# Substitutions in a minibinder for a YlbF family regulator

The target was a YlbF family regulator from a Clostridiales bacterium.

Target sequence: MPEEKTTETAILQMAGSLGRLIREDERYAKLTAAQNAYREDEELNRLIAEYNAQQTALSAAYAEKDRDNDAIRSIDARINTLYMEITENENYKNYVEAKELFDALISEVNDEIMFNITGEYPHHCGGECSGCSGCG

Starting binder sequence: SISLNEIFEMLPGVRKSLMEVAESGDDEEELKRLLRIYELVVKMFGLEVEADPSNAAEIKRYLREAREIAQ

Backbone model:
């Protein structure tokens, strides 16, 4: 073997090349754009901030020795309204979708690596199979 | 790994369970247990909305802790 470090170097160089290809992939660009729109949406940020504050208030209300059930129900109702408004926000939905697509790319990359190591593709039957043809 | 949407969808169910146990008034230890689970899921949500990949390990740790409490 002329150079043992040549194999390690080759592995890292190929990993770097893969990373650069992923960085240039349309799915990463769409995720980045969706992240920016998500972070810049002042209404969505206000909704999420209030949602988090109301959840903290709910925890505190349940922790009280003499719990005020009317207050708890009021906070819970507000949280339900915020949940609906957040899930219906277009920037939230776009970010979730873009993230799912990018995560699917990463999963496929990992599967291909594992196939080339072990000879088998990993089985992703987490309660629902694409195609559902017996996961076999 | 658990997604933002999956974490977000867990929260209504835990809140419903909290309300039911609290209204029964009979089991303060179960209420405390559910409250700990709720607080962990709220922390997971707070980290996941930051959209920061470096939070993945901490979210996974909170999820594991919540599952242990639920057993």
């Amino acid at each position: 073997m002329p150079e043992e470090k040549t194999t390690e170097t080759a592995i890292l160089q190929m990993a770097g090349s893969l990373g650069r290809l992923i960085r240039e992939d349309e799915r990463y660009a769409k995720l980045t754009a969706a992240q920016n729109a998500y972070r810049e949406d002042e209404e969505l940020n206000r909704l999420i901030a209030e949602y988090n504050a109301q959840q903290t208030a709910l925890s505190a209300a349940y922790a009280e020795k003499d719990r005020d059930n009317d207050a708890i129900r009021s906070i819970d109702a507000r949280i339900n309204t915020l949940y609906m408004e957040i899930t219906e926000n277009e920037n939230y939905k776009n970010y979730v979708e873009a993230k799912e697509l990018f995560d699917a790319l990463i999963s496929e990359v990992n599967d291909e690596i594992m196939f080339n190591i072990t000879g088998e593709y990993p089985h992703h039957c987490g309660g629902e199979c694409s195609g559902c043809s017996g996961c076999g | 790994s658990i997604s933002l949407n999956e974490i977000f969808e867990m929260l209504p169910g835990v809140r419903k369970s909290l309300m039911e146990v609290a209204e029964s008034g009979d089991d303060e230890e179960e209420l405390k247990r559910l409250l700990r689970i709720y607080e962990l899921v709220v922390k997971m949500f707070g980290l996941e909305v930051e959209a920061d990949p470096s939070n993945a390990a901490e979210i996974k740790r909170y999820l594991r802790e919540a599952r242990e409490i639920a057993q």

All structures and binding outcomes here were computational predictions, and none was measured in an experiment.

## 1. Arg15→Tyr and Glu23→Leu

Both substitutions lay in helix 1 of the starting binder, which served as the first template. Arg15 had packed against target Leu58 and Ile79, formed a salt bridge with Asp76 and hydrogen-bonded to Asn80. Binder Glu23 had paired with target Arg73.

The variant ranked far lower and was dropped. It could not be placed reliably on the target. Losing both charge pairs was a plausible cause, though their shares could not be separated.

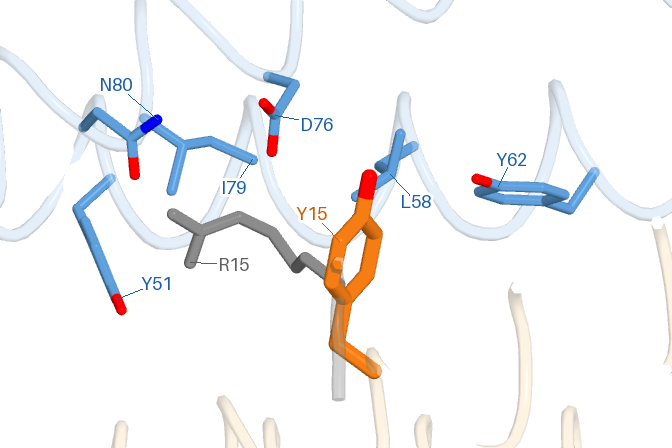
Arg15→Tyr near target Leu58, Asp76, Ile79 and Asn80, with the old side chain gray, the new one orange and target residues blue. Each close-up shows one of several predicted models, with close polar atoms joined by dashes; the text goes by what most predictions agree on, which may be fewer bonds.

## 2. Leu18→Phe and Glu23→Tyr

In binder helix 1, Leu18 had rested against target Tyr62, while Glu23 had formed its salt bridge with target Arg73.

This variant was expected to be a much weaker binder, so the template stayed. No dependable binding arrangement emerged. The missing negative charge or the bulk of the added rings may have been responsible.

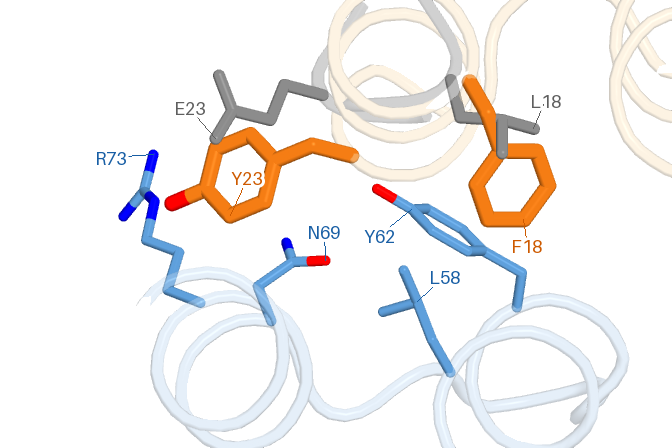
Leu18→Phe and Glu23→Tyr overlaid on the template's pose, near target Leu58, Tyr62, Asn69 and Arg73.

## 3. Leu11→Glu

Leu11, in the binder's first helix, had packed on target Tyr51.

The ranking hardly moved, and leucine was retained. Glu11 still lay against Tyr51 and also hydrogen-bonded to it, while binder Arg15 added packing with target Asp76. Glutamate's methylene groups and polar tip apparently made an even trade for leucine's hydrophobic surface.

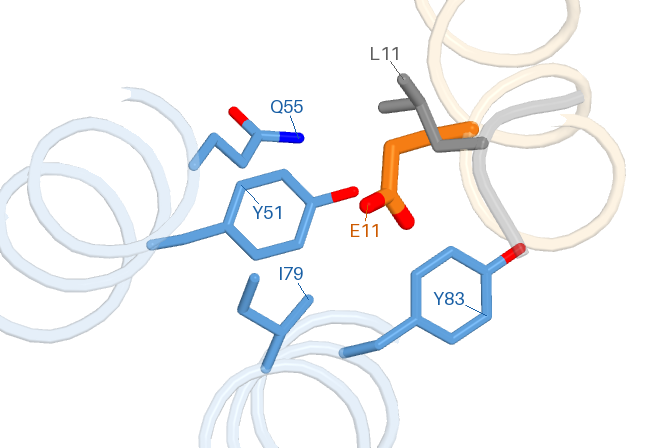
Leu11→Glu beside target Tyr51, Gln55, Ile79 and Tyr83.

## 4. Leu4→Gln and Tyr38→Ser

Binder Leu4, early in helix 1, had contacted target Tyr95. Binder Tyr38, in helix 2, had lain against target Gln55 and Leu58.

The pair was predicted to destabilize the complex severely and was discarded. Gln4 only grazed Tyr95, and Ser38 scarcely reached target Gln55 and Ser59. Binder Leu31 and Phe45 also lost their packing on target Arg67 and Asn52, respectively. Either substitution could have mattered, since both gave up nonpolar surface.

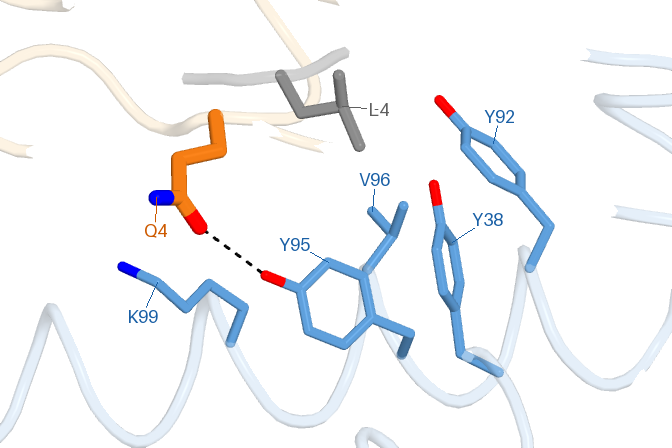
Leu4→Gln among target Tyr38, Tyr92, Tyr95, Val96 and Lys99.

## 5. Tyr38→Ser

Here binder Tyr38, whose ring had covered target Gln55 and Leu58, was replaced alone.

The variant ranked far below the template and was set aside. Serine again made only glancing contact, and the same Leu31 and Phe45 contacts disappeared. New packing of binder Val49 on target Tyr38 and binder Ala51 on target Gln35 did not compensate. Removing the ring was thus sufficient for a large drop, probably because it supported the seating of helix 2. The effect of Leu4→Gln remained unknown.

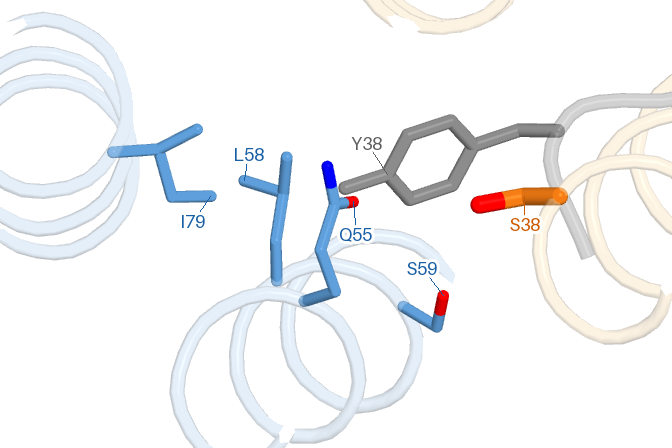
Tyr38→Ser facing target Gln55, Leu58, Ser59 and Ile79.

## 6. Leu11→Asn and Arg15→Leu

These binder residues sat a turn apart in helix 1. Leu11 had touched target Tyr51, and Arg15 had reached across target Leu58 and Ile79 to Asp76 and Asn80.

Much weaker binding was predicted, and neither substitution was kept. The bound position was too uncertain to interpret. Leucine could not supply arginine's salt bridge or hydrogen bond, making it a likely culprit, although the shorter Asn11 may have contributed.

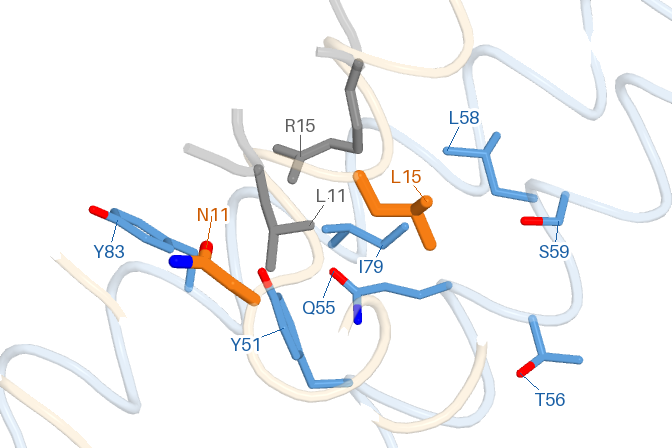
Leu11→Asn and Arg15→Leu superimposed on the template's pose, near target Tyr51, Gln55, Leu58 and Ile79.

## 7. Glu23→Tyr and Ala51→Tyr

Binder Glu23 had paired with target Arg73. Binder Ala51, in the loop after helix 2, had made a backbone hydrogen bond to target Arg39.

The ranking fell steeply, leaving the template in place. No credible complex was obtained. Every variant lacking Glu23 had fared badly, but each carried another substitution, and here a large ring might also have crowded the loop.

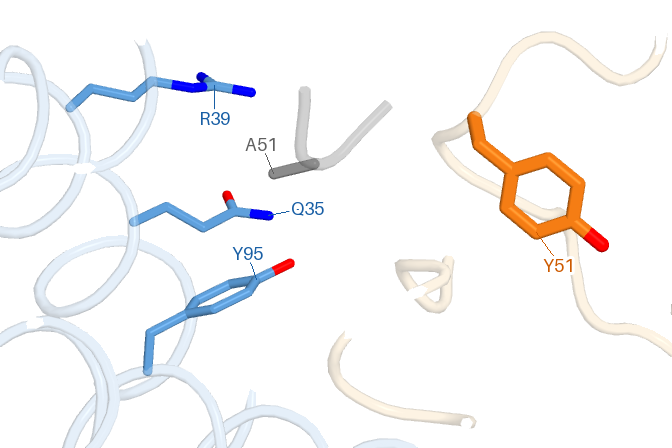
Ala51→Tyr laid onto the template's pose, beside target Gln35, Arg39 and Tyr95.

## 8. Leu35→Tyr and Glu39→Gln

On binder helix 2, Leu35 had nestled against target Ser59, Tyr62 and Ala63, whereas Glu39 had only brushed Ser59.

The substitutions were predicted to destabilize the complex greatly and were not adopted. Tyr35 kept Ser59 and Tyr62 but lost Ala63, and Gln39 remained peripheral. Binder Tyr38 gained a hydrogen bond to target Gln55, while binder Leu31 left target Arg67. The larger Tyr35 may have nudged the helix out of place, though it was not tested alone.

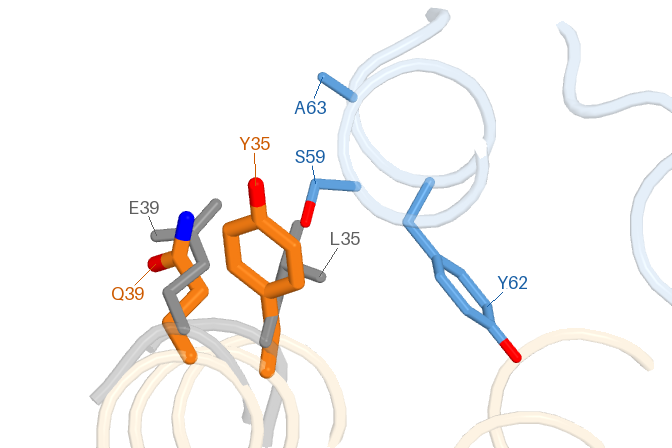
Leu35→Tyr and Glu39→Gln opposite target Ser59, Tyr62 and Ala63.

## 9. Leu11→Pro and Tyr38→Phe

Leu11 in binder helix 1 had packed on target Tyr51, and Tyr38 in binder helix 2 on target Gln55 and Leu58.

The result was expected to be a far weaker binder and was abandoned. Its placement on the target was unresolved. Proline lacks the amide hydrogen needed within a helix, so it was the stronger suspect. Whether phenylalanine could replace Tyr38 stayed open.

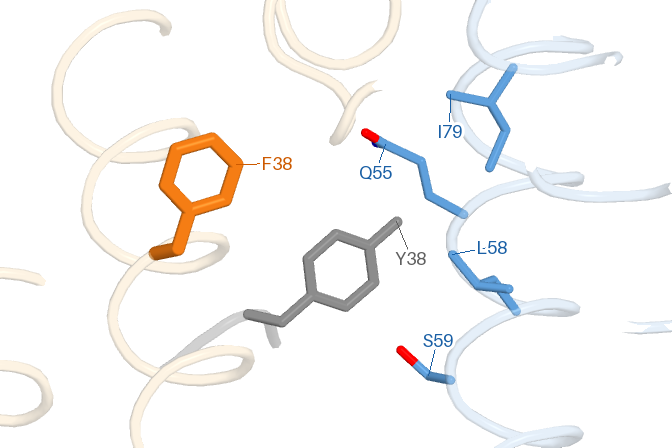
Tyr38→Phe overlaid on the template's pose, with target Gln55, Leu58, Ser59 and Ile79.

## 10. Met19→Leu and Val49→Ala

Binder Met19, in helix 1, had packed on target Arg73 and Asp76 and made a backbone hydrogen bond to Tyr62. Binder Val49, late in helix 2, had touched target Ile48.

This variant ranked higher and became the template, carrying both substitutions forward. Leu19 kept the Tyr62 bond and Arg73 contact but no longer packed on Asp76. Ala49 traded Ile48 for a backbone hydrogen bond to target Tyr38, and binder Ala51 gained one to target Gln35. A smaller residue at 49 may have let the backbone approach more closely, but neither substitution could be credited separately.

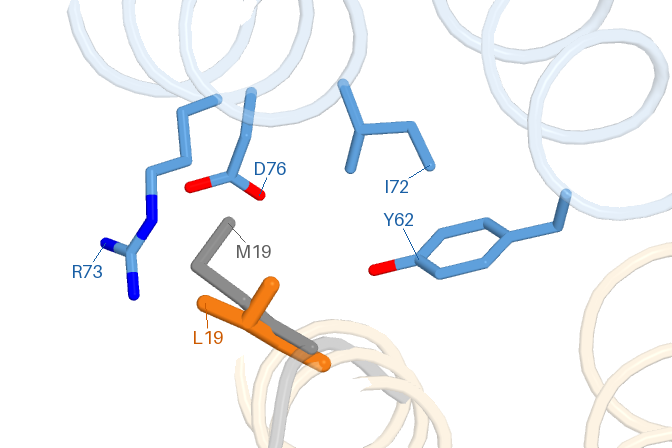
Met19→Leu near target Tyr62, Ile72, Arg73 and Asp76.

## 11. Phe45→His

Phe45, on the binder's second helix, had packed against target Tyr51 and Asn52.

Histidine was predicted to give a weaker binder, so phenylalanine stayed. His45 kept the Tyr51 contact and exchanged packing on Asn52 for a hydrogen bond. That bond apparently did not repay the loss of a larger, more hydrophobic ring.

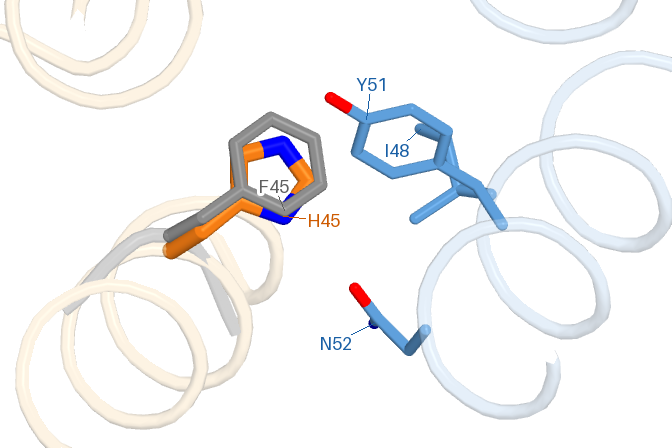
Phe45→His beside target Ile48, Tyr51 and Asn52.

## 12. Glu50→Thr

Binder Glu50, at the end of helix 2, had been in only marginal contact with target Arg39.

The variant ranked about level with the template, which was retained. Thr50 was just as peripheral, suggesting that this side chain contributed little despite the positive charge nearby.

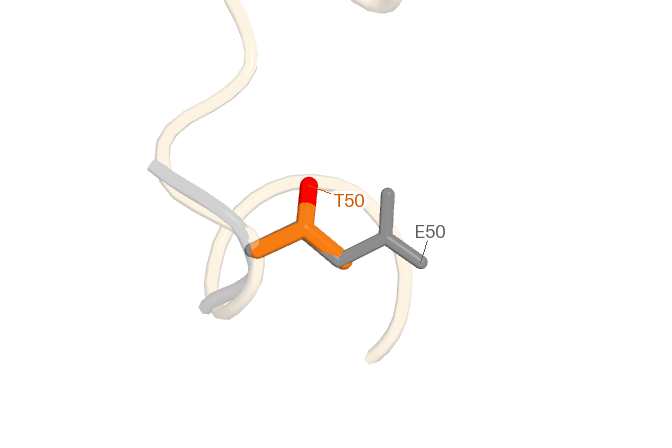
Glu50→Thr, with no target residue close enough to be drawn.

## 13. Leu11→Phe and Phe45→Tyr

Binder Leu11 and Phe45 had met target Tyr51 from different helices, with Phe45 also touching target Asn52.

A large destabilization was predicted, and the pair went no further. Phe11 packed on Tyr51 and target Gln55, while Tyr45 kept only Tyr51. Binder Phe8, Pro12 and Leu31 lost contact with target Tyr92, Tyr83 and Arg67, respectively. These scattered losses suggested that extra bulk around Tyr51, from either substitution or both, had shifted the binder.

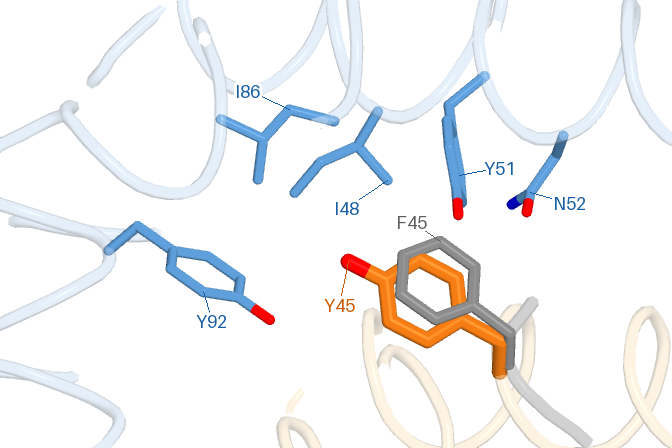
Phe45→Tyr among target Ile48, Tyr51, Asn52, Ile86 and Tyr92.

## 14. Tyr38→Gly and Ala51→Gln

Binder Tyr38 had covered target Gln55 and Leu58. In the binder's loop, Ala51 had packed on target Gln35 and made backbone hydrogen bonds to Gln35 and Arg39.

The variant ranked much lower and was rejected. It had no well-defined bound position. Glycine removed the same ring as serine had and also favors helices poorly, which could explain the result without any harm from Gln51.

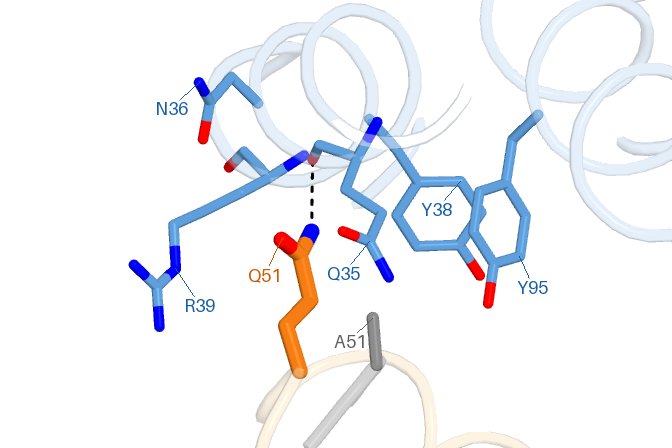
Ala51→Gln near target Gln35, Asn36, Tyr38, Arg39 and Tyr95.

## 15. Pro12→Arg

Pro12, within binder helix 1, had packed on target Tyr83.

The substitution was predicted to stabilize the complex, and this variant became the template. Arg12 both packed on Tyr83 and hydrogen-bonded to it. Binder Glu48 gained a salt bridge with target Lys99, and binder Ala51 reached target Tyr95, while binder Leu4 and Asn5 lost packing on target Tyr38 and Val96, respectively. Arginine's long chain and polar tip probably suited the tyrosine, and removing proline may also have relaxed the helix.

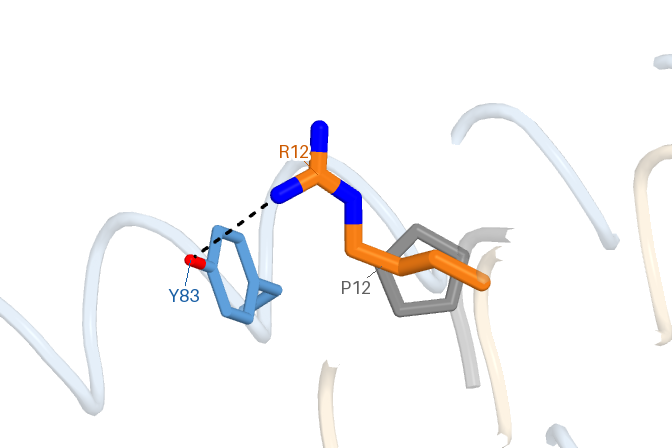
Pro12→Arg next to target Tyr83.

## 16. Asn5→Asp and Glu48→Gln

Binder Asn5, in helix 1, had hydrogen-bonded to target Tyr92. Binder Glu48, in helix 2, had paired with target Lys99.

Predicted binding was essentially unchanged, and the template stood. Asp5 preserved the hydrogen bond, whereas Gln48 had no consistent partner. The Lys99 salt bridge therefore seemed dispensable, unless Asp5 offset its loss.

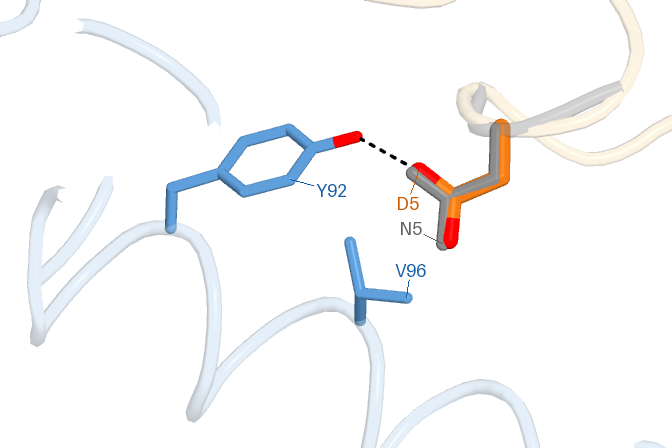
Asn5→Asp beside target Tyr92 and Val96.

## 17. Phe8→Arg and Leu18→Phe

In binder helix 1, Phe8 had sat among target Tyr51, Tyr83, Ile86, Thr87 and Tyr92, and Leu18 had rested on target Tyr62.

This variant was expected to be a weaker binder and was not kept. Arg8 packed only on Tyr83 and hydrogen-bonded to Tyr92, while Phe18 touched Tyr62 and target Leu58. Binder Leu19 swapped its backbone bond to Tyr62 for packing, Asn5 lost its bond to Tyr92, and Leu11 left Tyr51. Placing a charge in a largely hydrophobic pocket was the likelier cost, although Phe18 was never tested alone.

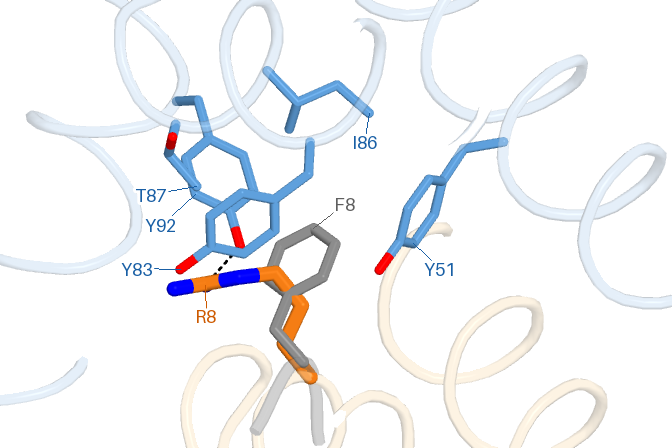
Phe8→Arg among target Tyr51, Tyr83, Ile86, Thr87 and Tyr92.

## 18. Val42→Lys and Glu50→Ala

On binder helix 2, Val42 had packed on target Gln55, and Glu50 in this template had made a backbone hydrogen bond to target Arg39.

The variant ranked alongside the template without replacing it. Lys42 kept the packing and hydrogen-bonded to target Ser59 and the Gln55 backbone. Ala50 only skimmed Arg39, and binder Tyr38 lost contact with Ser59. The gains and losses may have canceled, or each may have mattered little.

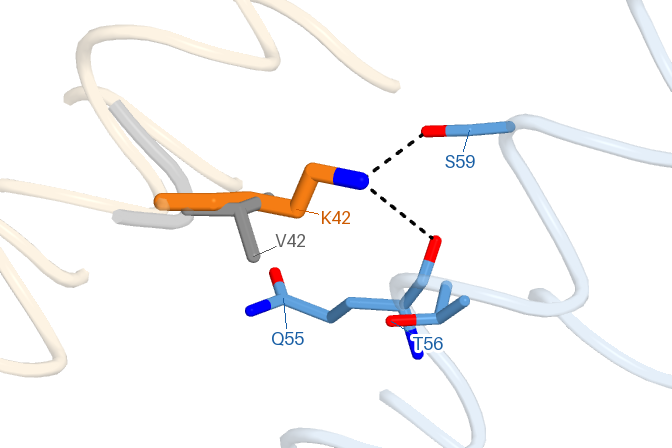
Val42→Lys facing target Gln55, Thr56 and Ser59.

## 19. Val42→Met

Binder Val42, which had rested against target Gln55, was now changed alone.

No appreciable change in stability was predicted, and valine remained. Met42 also packed on Gln55, and binder Leu35 gained contact with target Ser59. The site seemed to accommodate longer side chains without rewarding them.

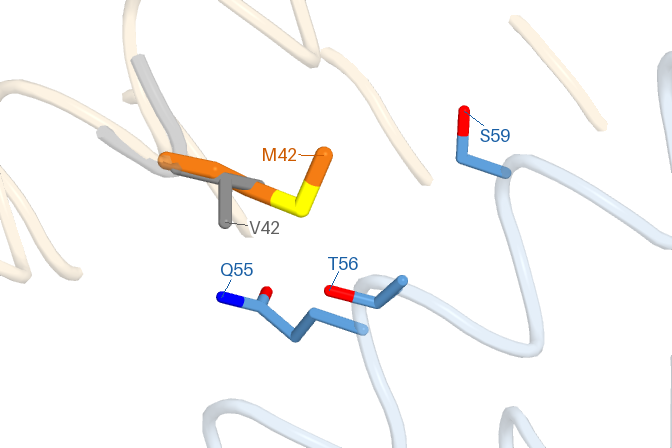
Val42→Met near target Gln55, Thr56 and Ser59.

## The final design and what the predictions favored

The best design was variant 15, which carried Pro12→Arg, Met19→Leu and Val49→Ala. It ranked far above the starting binder, and its interface was predicted with confidence.

Final binder sequence: SISLNEIFEMLRGVRKSLLEVAESGDDEEELKRLLRIYELVVKMFGLEAEADPSNAAEIKRYLREAREIAQ

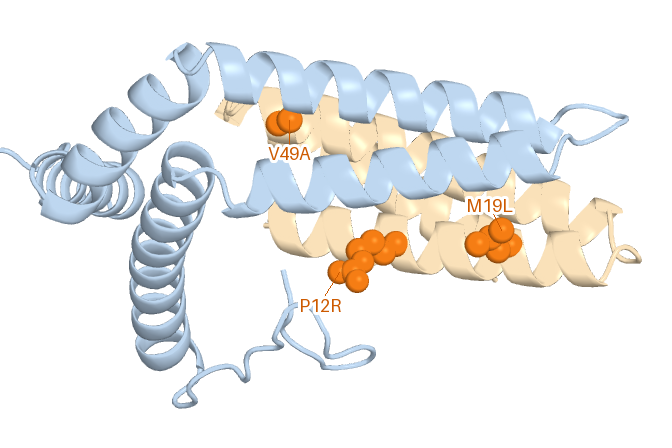
The whole final complex, with the target pale blue, the binder pale orange and side chains differing from the start shown as orange spheres.

The predictions favored aromatic packing along the target's helices. The clearest evidence was for binder Tyr38 over target Gln55 and Leu58, and for a hydrophobic ring at binder position 45 against target Ile48, Tyr51 and Asn52. Paired substitutions also supported keeping binder Phe8 in the pocket around target Tyr83, Ile86 and Tyr92, and a compact Leu35 against target Tyr62 and Ala63.

Long, polar-tipped side chains suited binder helix 1: Arg12 on target Tyr83 and, less directly established, Arg15 reaching target Asp76 and Asn80. Leu19 and a small Ala49 were favored together, with the binder's backbone around 49–51 bonding to target Gln35, Tyr38 and Arg39. Keeping binder Glu23 looked prudent, although its salt bridge was not among the final contacts. Binder positions 5, 42, 48 and 50 tolerated the replacements tried, as position 11 tolerated glutamate.

The predictions argued against shrinking binder residue 38, adding bulk around target Tyr51 or at binder position 35, placing proline within helix 1, and exchanging a well-packed hydrophobic ring for a hydrogen bond.